Substitutions in a minibinder against hemagglutinin

The target was hemagglutinin from Gammaproteobacteria.

Target sequence: MWVHNADCCGNHISSIVKQDELLLREARKLSQQESQGINQMMEQIKKGNENPGIGTGVYHGITEFRHRNGGRIYARKTANGWEVLGYSGKGNQAKVWTRLKELYGR

Starting binder sequence: MKSAVQLFLEFQEIADKYNDRIVEELKGSGNKELAIEVNDAHEIMMSRIQDIATEIEKKLEAQ

Every structure and outcome below was a computed prediction, with nothing measured in a laboratory.

In the first design, E43R/Q50I left the binder with far weaker predicted binding than the start. Binder E43, on helix 2, had lain against target R68 and K90 and formed a salt bridge with the lysine, while binder Q50 had hydrogen-bonded to target E64 and Q93. The variant could not be placed reliably on the target. Charge repulsion and lost hydrogen bonds were both plausible causes, but could not be separated.

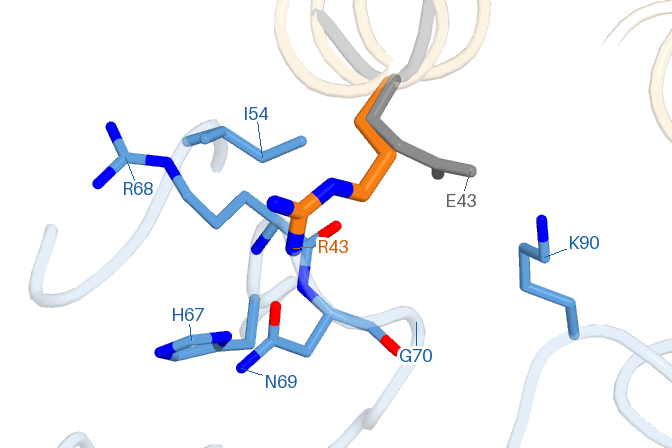
E43R overlaid on the earlier pose, with the old side chain gray, the new one orange and target residues, including R68 and K90, blue. In every panel, a dashed line is a polar contact in that particular model; a bond that most other predictions lack is treated as absent in the text.

With Q50W alone, the binder was predicted to bind much less readily. The glutamine had rested against target R66 while bridging E64 and Q93. No dependable pose emerged for the variant, but a bulky indole probably suited this polar site poorly.

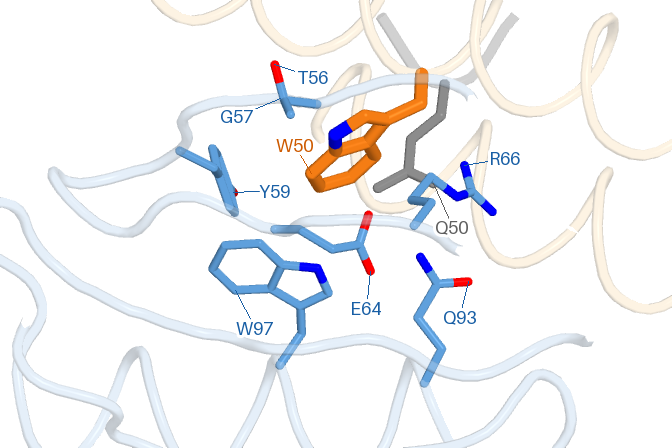
Q50W with target E64, R66, Q93 and W97.

When K58E was made, predicted binding went up, and this design replaced the start as the running best. The hydrogen bond from this helix 2 position moved from the backbone of target V58 to that of H60. Lysine donates hydrogen bonds whereas glutamate accepts them, so an acceptor may have better matched this target loop.

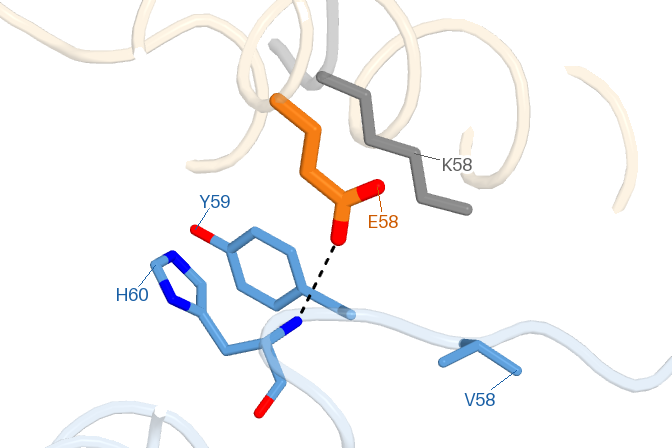
K58E with target V58, Y59 and H60.

Carrying Q12L, the next design was expected to bind more weakly than the running best. Binder Q12, on helix 1, had hydrogen-bonded to target K90 and Q93. Leucine, whose side chain cannot form such bonds, only grazed Q93. A hydrogen bond from binder E61 to target H60 also disappeared.

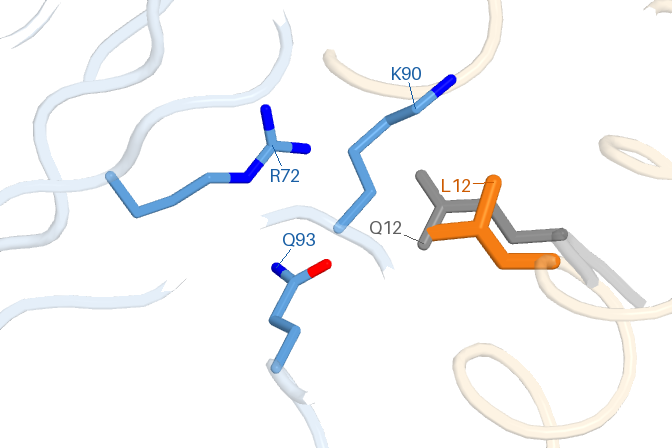
Q12L with target R72, K90 and Q93.

L9M/D16L, both on helix 1, left a weaker binder in the prediction. Binder M9 kept the leucine's contacts with target Q93 and A94, whereas L16 traded a salt bridge with target K90 for simple packing. Binder Q12 also stopped packing against K90, and binder E61 lost its bond to target H60. The missing salt bridge was a plausible cause, although neither substitution was tested alone.

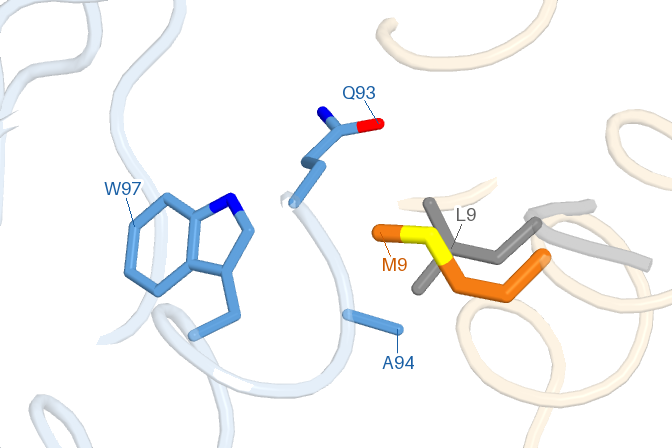
L9M with target Q93, A94 and W97.

With D51F, the modelled binder engaged the target much less readily. Binder D51, on helix 2, had formed a salt bridge with target R66, whereas the phenyl ring lay against target E64 and W97. Binder S47 and Q50 each lost a contact with R66 as well, suggesting that new packing did not compensate for disturbing the network around this arginine.

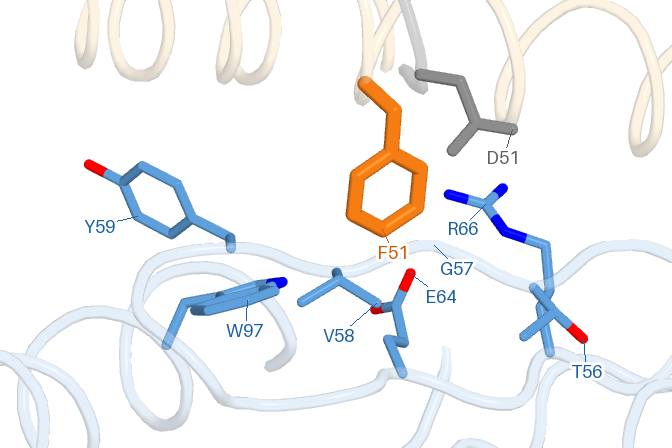
D51F with target E64, R66 and W97.

When S47A was made, predicted binding fell sharply. Binder S47 had held target R66 through both backbone and side-chain hydrogen bonds. The variant had no reliable pose, but because alanine differs from serine only by the hydroxyl, that group was probably important.

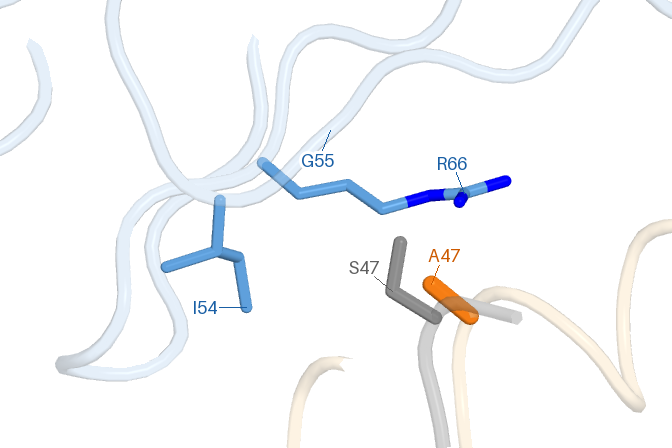
S47A with target I54, G55 and R66.

Carrying E43D, the binder was computed to be weaker than the running best. Aspartate kept the salt bridge with target K90 but no longer packed against R68 or K90, although binder S47 gained contact with target I54. Since the charge was unchanged, side-chain reach appeared to matter here.

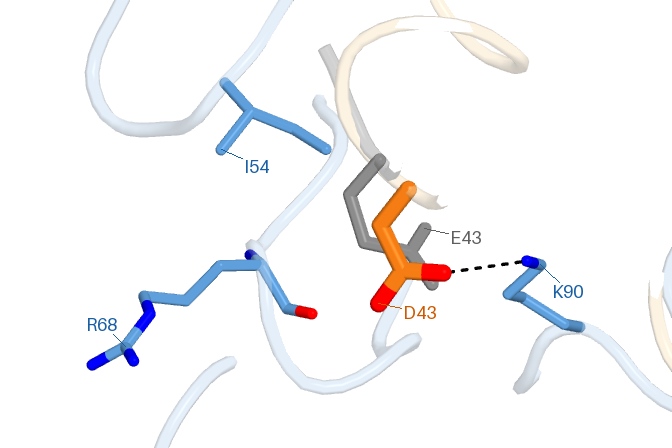
E43D with target I54, R68 and K90.

K32E/E43M gave a stronger predicted binder, and both substitutions joined K58E in the running best. Binder position 32, on helix 2, had no persistent target contact before or after. Binder M43 gave up the salt bridge but still lay against target R68 and K90, whose long aliphatic segments can suit methionine. Target K90 now paired with binder D20 instead of D16 and lost its packing with binder Q12. Binder R48 gained a hydrogen bond to the backbone of target I54, while binder E61 lost its bond to H60. Methionine was the likelier contributor given its location, but its effect was not isolated.

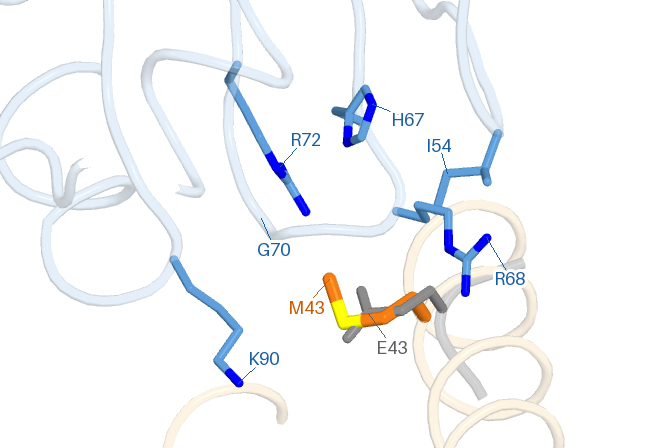
E43M with target I54, R68 and K90.

With D51N, the binder was predicted to bind more readily, and the substitution was carried forward. Asparagine replaced the salt bridge to target R66 with a hydrogen bond and added another to the backbone of target T56. Engaging both partners may have outweighed the lost charge pairing. At target I54, binder M43 gained packing and binder R48 lost its hydrogen bond.

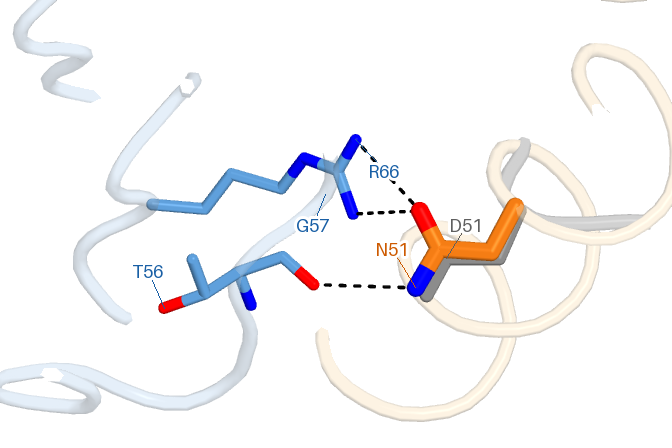
D51N with target T56, G57 and R66.

When Q50G was made, computed binding dropped steeply, and no trustworthy pose was obtained. Glycine removed the side chain that had linked target E64 and Q93, and it may also have destabilized helix 2.

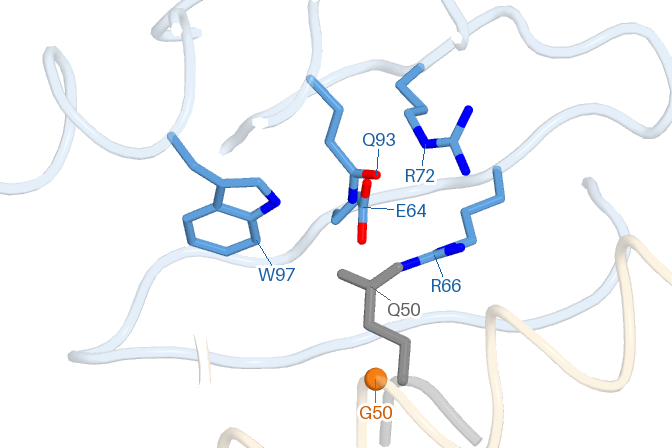
Q50G with target E64, R66 and Q93.

Carrying E57D, the binder was predicted to be about as good as the running best, which kept E57. Aspartate preserved both the hydrogen bond and the packing with target Y59, and binder E61 regained its bond to target H60. A shorter acid thus seemed tolerable at this point on helix 2.

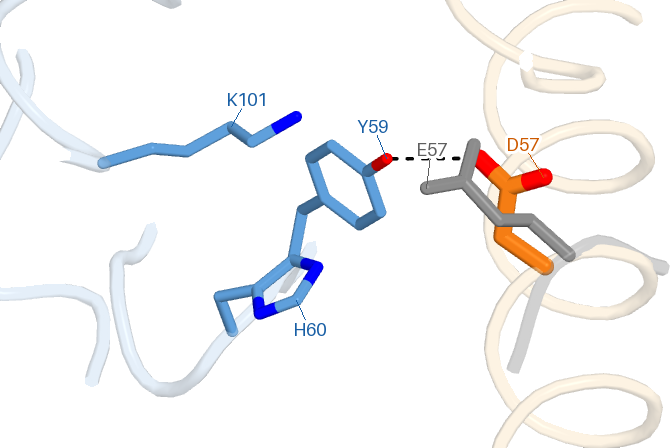
E57D with target Y59, H60 and K101.

L9T left a far weaker binder in the prediction. Binder L9 had rested against Q93 and A94 on a target helix, whereas threonine only brushed A94. The salt bridge to target K90 also moved from binder D20 back to D16. A shorter, more polar side chain probably failed to cover this patch.

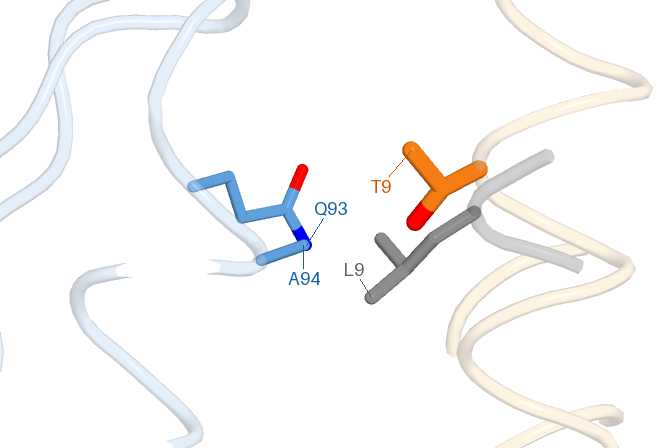
L9T with target Q93 and A94.

With V5G/I44Q, the binder was expected to bind much less readily. Glycine on helix 1 lost the valine's contact with target Y59, while binder Q44 still touched target I54 as isoleucine had. The pose shifted, and binder D20 lost its salt bridge with target K90. Both substitutions reduced hydrophobic surface, so either could have contributed.

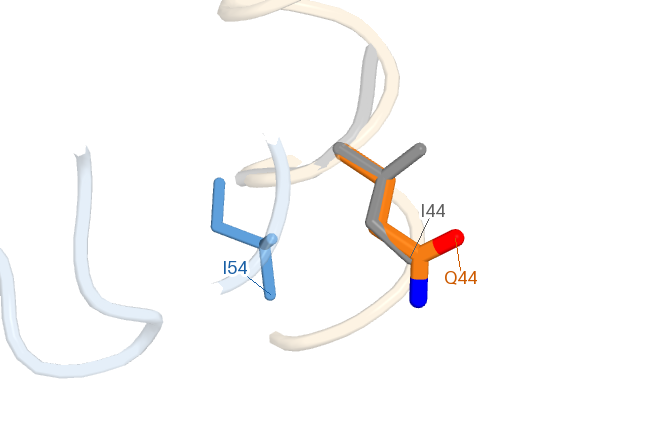
I44Q with target I54.

When E57R was made, predicted binding went far down. Glutamate had hydrogen-bonded to target Y59 and lain against it, but the variant could not be positioned with confidence. Given the tolerance of aspartate, the reversed charge or greater bulk was a likely cause.

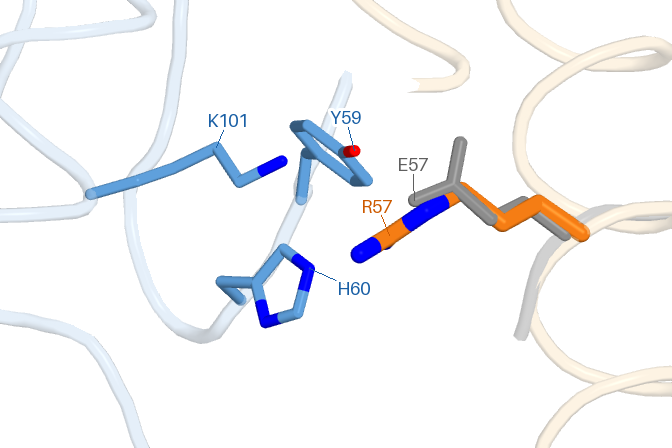
E57R overlaid on the earlier pose, with target Y59, H60 and K101.

Carrying Q50R, the binder was modelled as far weaker than the running best. Arginine formed a salt bridge with target E64, kept a hydrogen bond to Q93 and lay against R66 and W97. It also brought positive charge close to target R66 and R72, and that repulsion probably outweighed the new pairing.

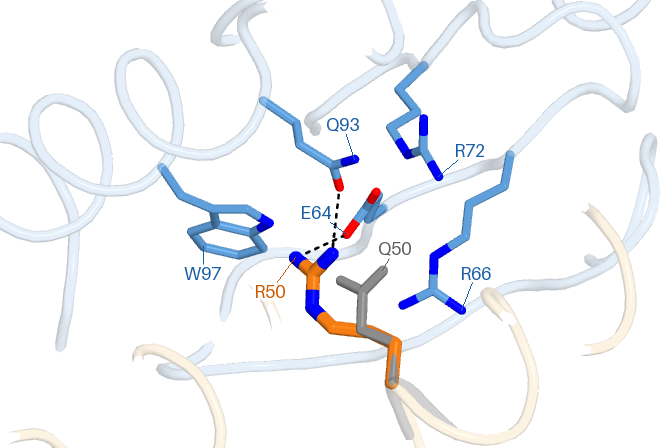
Q50R with target E64, R66, R72, Q93 and W97.

D16E/Q50W produced a far weaker predicted binder. Binder E16 added a salt bridge with target K90. Binder W50 hydrogen-bonded to target E64 and pressed against R66, Q93 and W97, but lacked the glutamine's bond to Q93. Binder L9 and M43 lost contact with target Q93 and I54, respectively. Because Q50W had been highly unfavorable alone, it probably drove this result too.

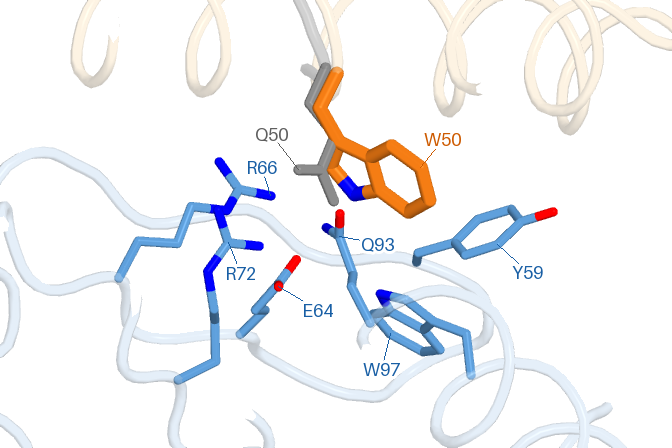
Q50W with target E64, R66, Q93 and W97.

With N51Y/T54M, the binder was computed to bind much less readily. Tyrosine exchanged the asparagine's two hydrogen bonds for one to target E64 and packing against T56 and G57. Binder M54 kept the threonine's contact with target Y59 and also reached W97. Although binder Q50 gained a hydrogen bond to target R66, binder S47 lost both of its own, and binder M43 lost contact with target R68. As with D51F, a ring at position 51 may have disrupted the R66 network, though a cost from T54M could not be excluded.

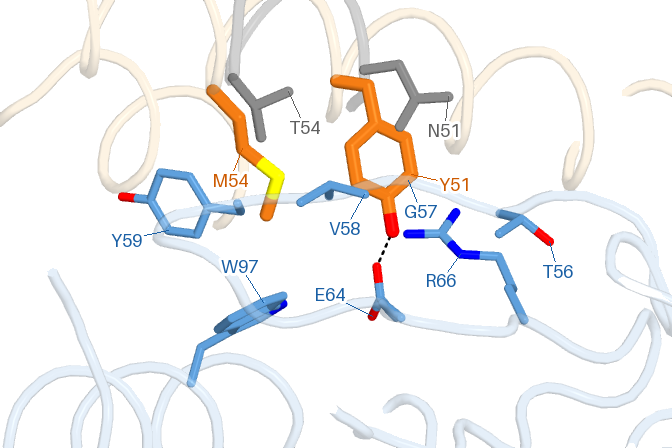
N51Y/T54M with target T56, G57, Y59, E64, R66 and W97.

When E61H was made, predicted binding declined sharply, and no reliable pose resulted. Binder E61, near the end of helix 2, had made only marginal contact with target H60 in the running best. The contacts did not explain so large an effect.

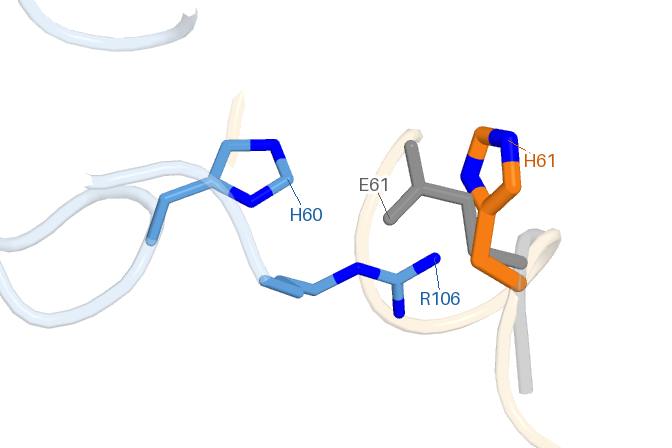
E61H overlaid on the earlier pose, with target H60 and R106.

The best design overall carried K32E/E43M/D51N/K58E. It was predicted to bind far better than the start, with a confidently modelled interface.

Final binder sequence: MKSAVQLFLEFQEIADKYNDRIVEELKGSGNEELAIEVNDAHMIMMSRIQNIATEIEEKLEAQ

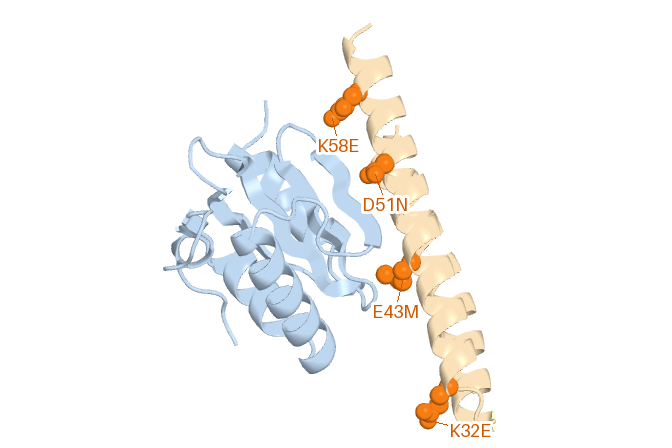
The final complex, with the target pale blue, the binder pale orange and the side chains of K32E/E43M/D51N/K58E as orange spheres.

Taken together, the predictions favored a neutral, polar center on helix 2, with binder S47 bonding to target R66, Q50 to E64 and Q93, and N51 to R66 and the T56 backbone. Around it they favored leucine at binder position 9 against target Q93 and A94, a hydrogen-bonding Q12, and a side chain at 43 long enough to lie along target R68 and K90. Acidic residues suited binder positions 57, 58 and 61 near target Y59 and H60. The best design also retained binder D16, D20 and D40 beside target K90 and R68, and hydrophobic V5 and I44 against target Y59 and I54, although none was varied alone. The predictions disfavored every tested replacement of binder Q50, loss of the S47 hydroxyl, aromatic rings at 51, the shorter side chains tried at 9 and 43, arginine at 57 and histidine at 61.